# Mutations in a minibinder against ribosomal protein L11 methyltransferase

The target is the 50S ribosomal protein L11 methyltransferase from Xanthomonadaceae.

Target sequence: ERLGGGDVLDFGCGSGILALAALKLGAVYAVGVDNDPQALLASRENALRNRVAERLEVYLPAEAPVRRYPVVVANILASTLVALAERLAGYVAPGGRLALSGILRGEEEEVLRCYAVWLDVLGCEEEDGWIRIDGVRRC

Starting binder sequence: MSSSEKKEERMFRALLILMRLVSHFKYVEYVPFPDDSEQLLEILRKKFLARRPGRGPPPSDPEDYQRELKELLEKFLEEMEEVLEEQEEEER

Predicted structure:
Amino acid sequence: ERLGGGDVLDFGCGSGILALAALKLGAVYAVGVDNDPQALLASRENALRNRVAERLEVYLPAEAPVRRYPVVVANILASTLVALAERLAGYVAPGGRLALSGILRGEEEEVLRCYAVWLDVLGCEEEDGWIRIDGVRRC
Amino acid sequence: MSSSEKKEERMFRALLILMRLVSHFKYVEYVPFPDDSEQLLEILRKKFLARRPGRGPPPSDPEDYQRELKELLEKFLEEMEEVLEEQEEEER
């Protein structure tokens, strides 16, 4: 069963723009994860300024809660996506959605092969030399 | 699909569109995020028009690059407006 319907995880959240957009687009709650403490600070400041601070939590990767989300997005380098594939896939609830970006043309085959273990891939699109992959977590 | 799954799909589709736009801005340290959809669309439009050096493929012809970028932005904003309008209708 899905945990926290309408929740979104933004892995590699930076300033939090994807997490905050998810909240404005109907997400109930959002979690941001980033290994840069300045990113966590910026995300919290952005959430406060946008009056959604109570609906966003941010964490360093080691501190992130172990749970699953109906929607996970990650805009990070392909090498990191591959290195963390089991972890990222583990955040996705069965039947949930995962979107991956930050992938250069030519890198997508390795990412696809890696994530096919957990995902039914629905899209692999290129724009401006960058690849975006999305799919649904198999039960 | 259940009503809940349709709502998540529309939100996810909008996030996919936004990820396309913000891939050029992921090195943004601080961005005020608006409290309504009109301001969100305006910020996204402005960020899409601002190109970071060295991020995308080099333009083959400067006039063609500017035209292609403008056409892509207009298409993206049209799609985002549709998604955000659907969201507002469902909330009401």
């Amino acid at each position: 069963e899905r945990l926290g319907g309408g929740d979104v995880l933004d892995f590699g959240c930076g300033s939090g723009i994807l997490a905050l957009a998810a909240l404005k687009l109907g997400a109930v709650y959002a979690v941001g994860v980033d290994n840069d403490p300045q990113a966590l600070l910026a995300s919290r400041e952005n959430a406060l300024r946008n009056r959604v601070a109570e609906r966003l939590e941010v964490y360093l990767p080691a501190e992130a809660p172990v749970r699953r989300y109906p929607v996970v997005v990650a805009n990070i380098l392909a090498s990191t996506l591959v290195a963390l594939a089991e972890r990222l896939a583990g955040y996705v609830a069965p039947g949930g959605r995962l979107a991956l970006s930050g992938i250069l043309r030519g890198e997508e085959e390795e990412v696809l092969r890696c994530y096919a273990v957990w995902l039914d891939v629905l899209g692999c699109e290129e724009e401006d030399g960058w690849i975006r992959i999305d799919g649904v977590r198999r039960c | 699909m259940s009503s809940s799954e349709k709502k998540e799909e529309r939100m996810f589709r909008a996030l996919l569109i936004l990820m396309r736009l913000v891939s050029h801005f992921k090195y943004v340290e601080y961005v005020p995020f608006p409290d309504d959809s009109e301001q969100l669309l305006e910020i996204l439009r402005k960020k899409f028009l601002a190109r970071r050096p060295g991020r995308g493929p080099p333009p083959s012809d400067p006039e063609d690059y500017q035209r292609e970028l403008k056409e892509l932005l207009e298409k993206f904003l049209e799609e985002m407006e549709e998604v955000l309008e659907e969201q507002e209708e469902e909330e009401r």

All structures and outcomes here come from computational prediction, and no affinity has been measured.

## M19R, F33L

Binder M19, in helix 1, packs against target L18, V73, A99, L100 and S101, while loop residue F33 rests on target I17, L20, A21 and K24. Predicted affinity for the target falls sharply with M19R and F33L. No reliable pose emerges, perhaps because a charge enters a largely nonpolar site as the loop loses its ring.

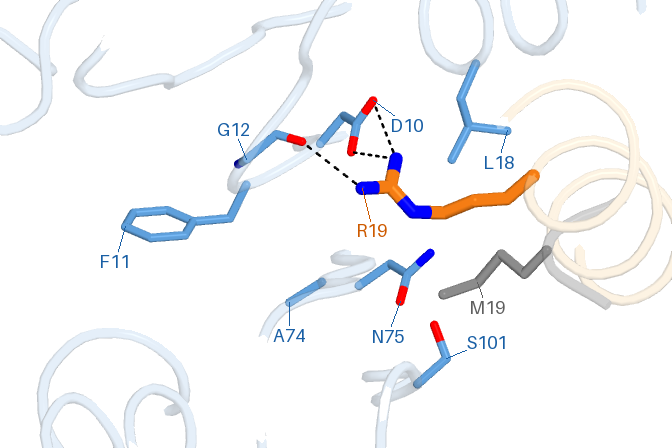
M19R near target L18, A74, N75 and S101, with the old side chain gray, the new one orange and target residues blue. In every panel, a dashed line is a polar contact in that particular model; some don't hold up in repeat predictions, and the text doesn't count them.

## M19E, R20A, V22F, R55K

Besides M19, this variant changes binder R20, salt-bridged to target E127, and V22 and R55, which touch target I17 and W130, respectively. It is predicted to bind worse, and its placement is uncertain. Burying a carboxylate and removing the salt bridge are both plausible costs.

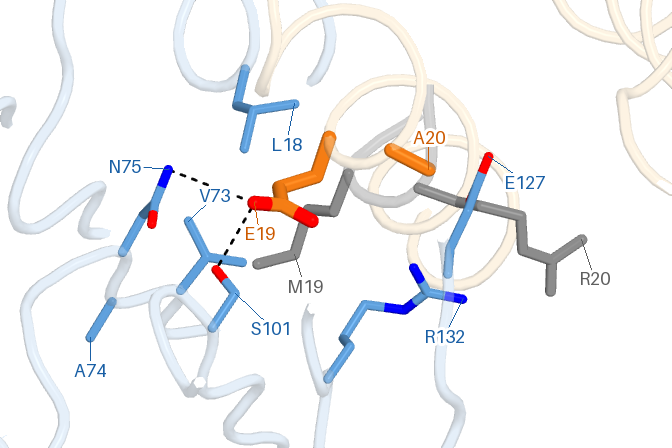
M19E and R20A with target L18, V73, S101, E127 and R132.

## E8R, V22A, H24R, Q87M

Binder E8 pairs with target R2, V22 touches target I17, H24 touches target D128, and Q87 hydrogen-bonds to the target L25 backbone. The predicted affinity is essentially unaltered, and the starting design remains the current lead.

R8 now packs on target P70 and V71, and A22 meets target L18 and N75. R24 forms a salt bridge with target D128, and M87 packs on target L25. The new contacts may simply offset those lost.

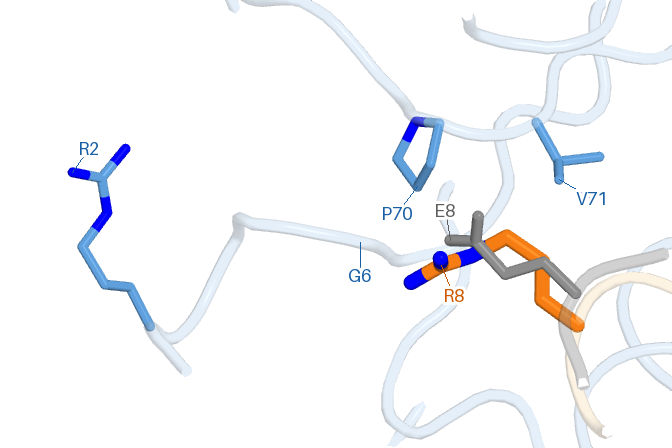
E8R with target R2, P70 and V71.

## E9Y, F12N, F33L, L84M

Binder E9 forms a salt bridge with target R97, and F12 covers target V71, R97, A99 and D134. F33 supplies the loop's aromatic contact, while L84 grazes target L25. Against the current lead, this variant is predicted to be a much weaker binder. It has no dependable pose, plausibly because an ion pair and both rings disappear together.

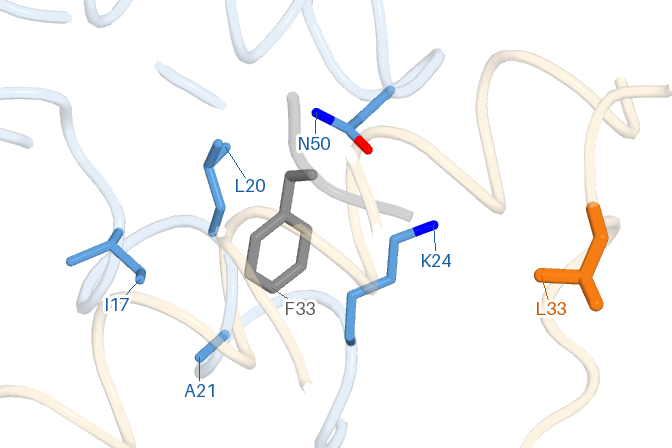
F33L, superposed on the earlier design's pose, with target I17, L20, A21 and K24.

## F12L, L15V, L16I, S23N

Alongside F12, binder L15 packs on target A21 and A22, and L16 on target R132 and D134. S23 only brushes target N75. Modelled affinity worsens, and the complex is poorly defined. The helix mutations keep their hydrophobic character, so shape may matter here, although β-branched valine and isoleucine also favor helices less than leucine does.

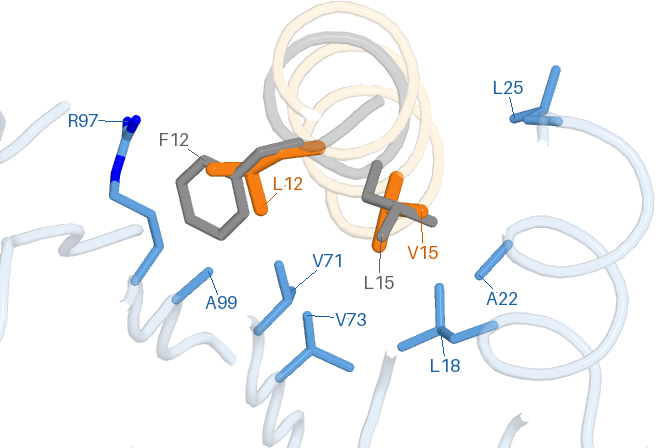
F12L and L15V with target L18, A22, V71, V73 and R97.

## F12G, A14W, L18I, P57Y

This variant changes F12 along with binder A14, which touches target L25, and binder L18, which meets the target's own L18. P57 lies at the edge of target D128 and G129. The interface is expected to bind far worse, and no convincing pose is found. Glycine probably vacates the F12 site and loosens the helix, while tryptophan may crowd its surroundings.

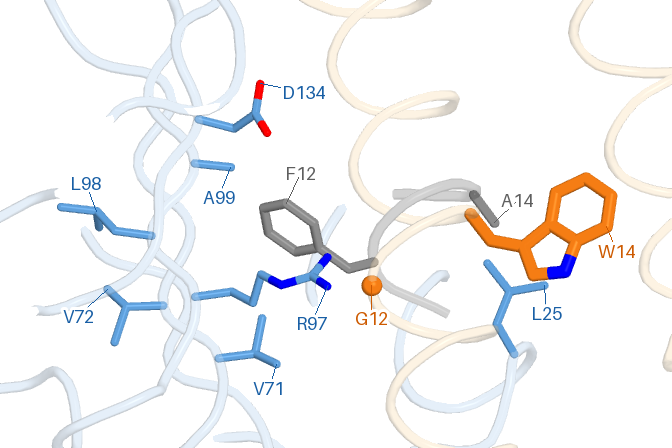
F12G and A14W with target L25, V71, R97 and A99.

## M11V, I17D, F33I, P34E

Binder M11 reaches target V8, L25, A27 and V71, and F33 lies across the target helix around A21. Binder I17 and P34 make marginal contact with target R132 and N50, respectively. Predicted affinity is compromised, with no trustworthy placement. The smaller side chains at 11 and 33 may fail to span their nonpolar patches.

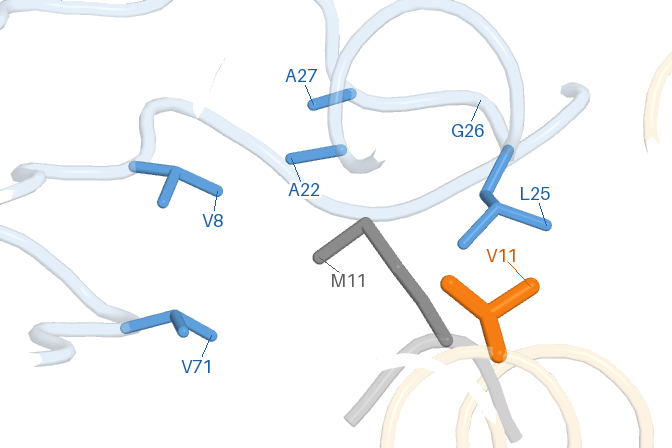
M11V with target V8, L25, A27 and V71.

## H24A, Y27S, P32D, M80F

Binder H24 packs on target D128, and P32 skims target N46 and N50. Neither Y27 nor M80 has a steady partner on the target. This variant is predicted to be the stronger binder, and it becomes the current lead with all four mutations.

F80, in helix 3, packs on target K24 and L25, whereas A24, S27 and D32 make only light contact. Binder L15 also gains target L25, and V31 gains target L20 and N46. The added nonpolar packing is a likely contributor, but no single mutation can be credited.

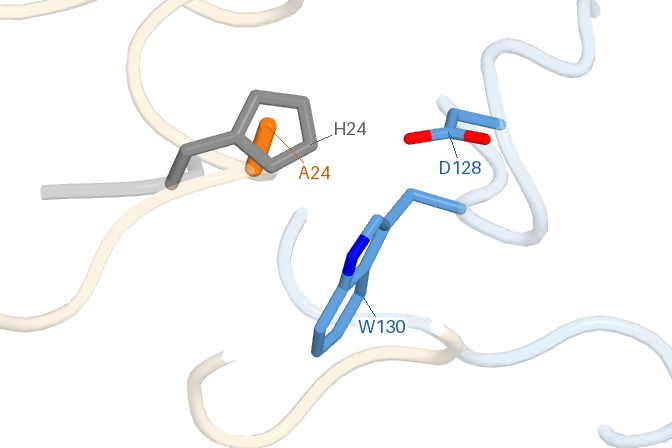
H24A with target D128 and W130.

## R20E, V22A, V28P, F33L

In the current lead, binder R20 pairs with target E127, V22 touches target I17, and V28 grazes target S15. F33 packs on target A21 and K24. Computed affinity drops steeply, and the pose is unresolved. Glutamate at 20 could repel target E127, while the other mutations may disturb the loop's fit.

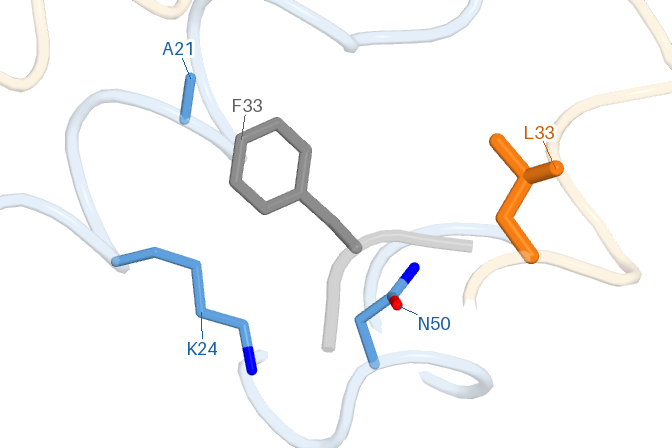
F33L, superposed on the earlier design's pose, with target A21, K24 and N50.

## M19G, V83W

Binder M19 fills the site between target L18 and the target's strands, and V83 packs on target L25. The variant is predicted to bind much worse and has no reliable pose. Glycine would leave that site empty, consistent with a need for nonpolar bulk at 19, although the large tryptophan could also interfere.

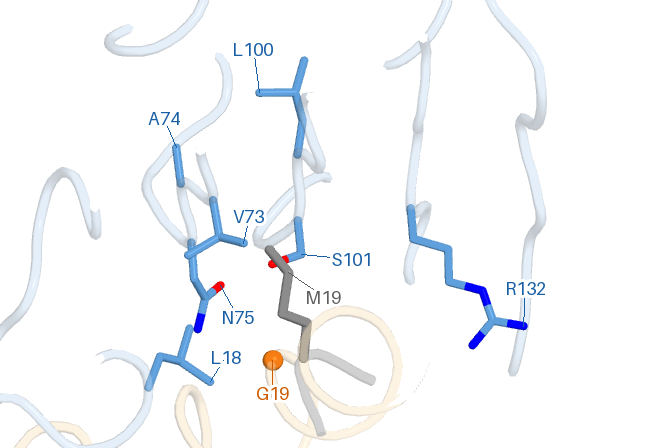
M19G with target L18, V73, L100 and S101.

## L16D, P57K

Binder L16 packs on target R132 and D134, with a backbone hydrogen bond to R132. P57 rests on target G129 and W130. Expected affinity is severely compromised, and no clear binding mode remains. Aspartate might be repelled by target D134 despite the neighboring arginine, and losing proline may loosen the loop.

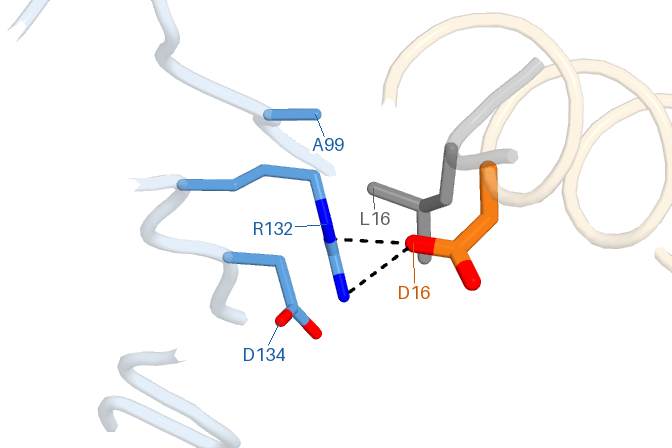
L16D with target A99, R132 and D134.

## Y30I, F80D

Binder Y30 lightly touches target N46, and F80 packs on target K24 and L25. Relative to the current lead, the prediction is for far weaker binding, without a credible pose. Placing a charge against target L25 is a likely penalty, though Y30I may share the cost.

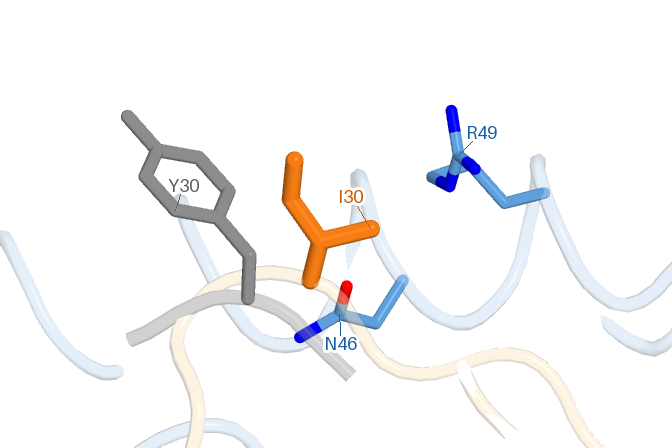
Y30I with target N46 and R49.

## L16H, A24D

Binder L16 lies against target R132 and D134, while A24 just reaches target W130. Predicted affinity improves greatly, and this variant becomes the current lead.

H16 keeps the backbone hydrogen bond and the packing on target D134, and adds a hydrogen bond to target R132. D24 has no steady target contact. Binder L15 gains target L18 and V73, and V22 gains target W130, while M11 and A14 leave target L25. Histidine may suit this charged spot by offering polarity without a fixed negative charge, but an indirect effect of A24D cannot be excluded.

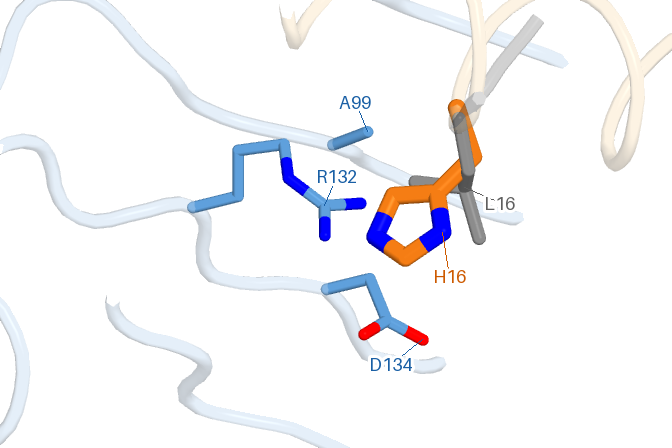
L16H with target A99, R132 and D134.

## V28P, E29K

Binder V28 packs on target Q38, and the E29 backbone hydrogen-bonds to target N46. The modelled interface binds far worse with these mutations. K29 keeps the hydrogen bond, but P28 only skims target S15 and the pose shifts. Binder M11 and A14 return to target L25, while E8 and M11 lose target V71 and L15 loses target V73. Proline may constrain the loop in a way that displaces helix 1.

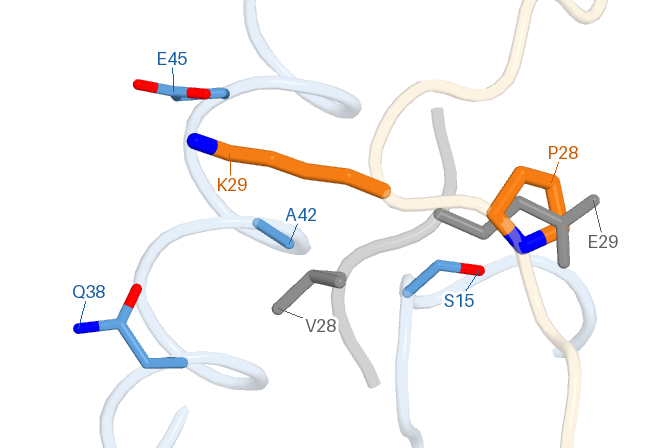
V28P and E29K with target S15, Q38, A42 and E45.

## V22A, L44F

Binder V22 packs on target W130 and makes a backbone hydrogen bond to target N75. L44, in helix 2, has no stable target contact. Predicted affinity is heavily reduced.

A22 keeps the hydrogen bond but loses target W130, and F44 reaches target I17. Binder L15 loses target L18 and V73, and H16 loses its backbone bond to target R132. V22A was tolerated in a variant of the starting design, so either valine matters more in this pose or F44 unsettles the interface.

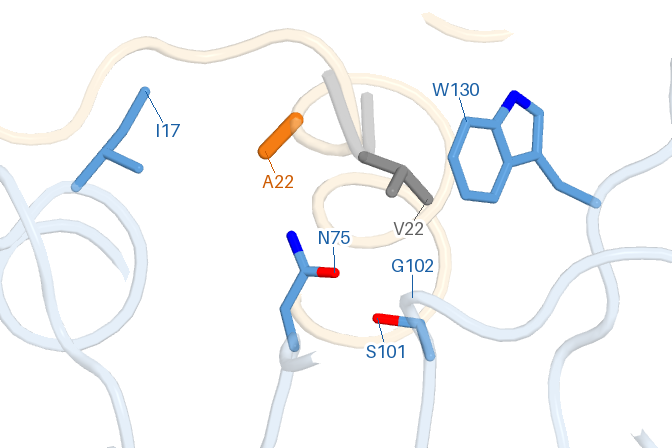
V22A with target I17, N75 and W130.

## V22A, F33L

Binder V22 contacts target N75 and W130, while F33 packs on target A21 and K24 and bonds to target N50 through its backbone. This variant is expected to be a far weaker binder than the current lead. Like every variant lacking F33, it gives no reliable pose. That pattern suggests a need for the ring, although position 33 is never changed alone.

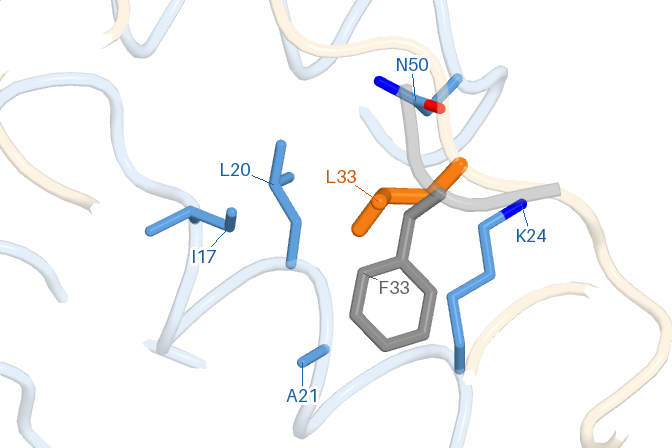
F33L with target I17, L20, A21, K24 and N50.

## E9D, L18F, E29K, L69V

Binder E9 pairs with target R97, and E29 bonds to target N46 through its backbone. Binder L18 brushes target L18 and A21, and L69 brushes target D128. Computed affinity worsens greatly, leaving the placement uncertain. Aspartate may be too short for the salt bridge, or phenylalanine too bulky, but the contacts do not settle the cause.

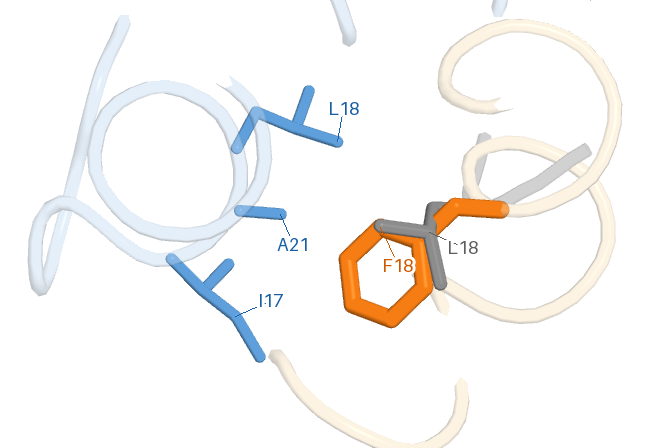
Binder L18F with target I17, L18 and A21.

## E8R, H16L, R20A, Y30E

Binder E8 packs on target V71, H16 hydrogen-bonds to target R132, R20 pairs with target E127, and Y30 packs on target R49. The variant is predicted to bind far worse.

R8 packs on target P70 and V71, and E30 gains a salt bridge with target R49. However, L16 keeps only the backbone bond to target R132, and A20 hardly reaches target E127. Binder R51 also loses its salt bridge with E127, and V22 loses target W130. Losses around E127 and R132 probably outweigh the new ion pair.

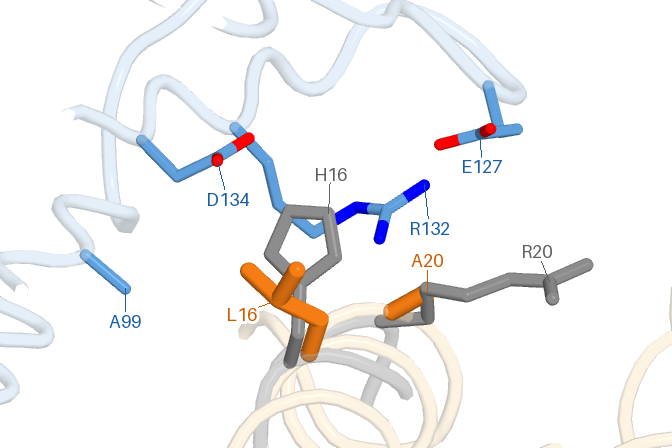
H16L and R20A with target A99, E127, R132 and D134.

## Final design and target preferences

The best design overall is the L16H, A24D variant, which has a confidently modelled interface and is predicted to bind far better than the start. Relative to the starting sequence, it carries L16H, H24D, Y27S, P32D and M80F.

Final binder sequence: MSSSEKKEERMFRALHILMRLVSDFKSVEYVDFPDDSEQLLEILRKKFLARRPGRGPPPSDPEDYQRELKELLEKFLEEFEEVLEEQEEEER

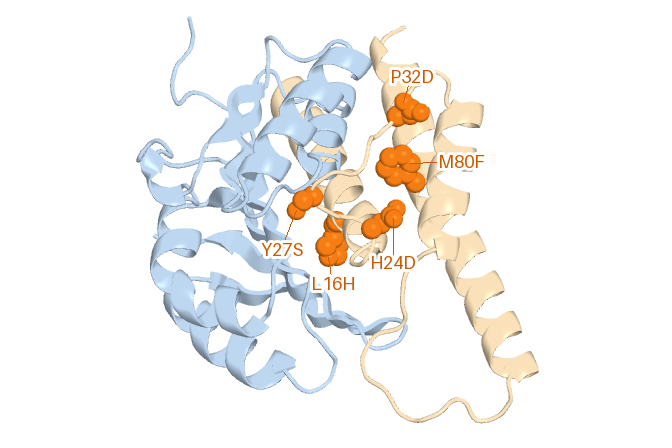
The final complex, with the target pale blue, the binder pale orange and side chains that differ from the start as orange spheres.

The predictions favor a binder whose first helix presents M11, F12, L15 and M19 to the nonpolar surface around target L18, A22, V71, V73 and A99. Long or aromatic hydrophobic side chains appear to suit this face. At its polar border, the models favor binder E9 opposite target R97, H16 at target R132 and D134, and R20 and R51 near target E127.

Beyond that helix, the preferred arrangement has binder V22 on target W130, loop backbone bonds to target N46 and N50, and aromatic F33 and F80 against target A21, K24 and L25. Because mutations always come in groups, each of these preferences is an inference. The predictions disfavor charge or glycine at binder 19, smaller residues at 11, 12, 15 and 33, aspartate at 16 or 80, proline at 28, and loss of arginine at 20.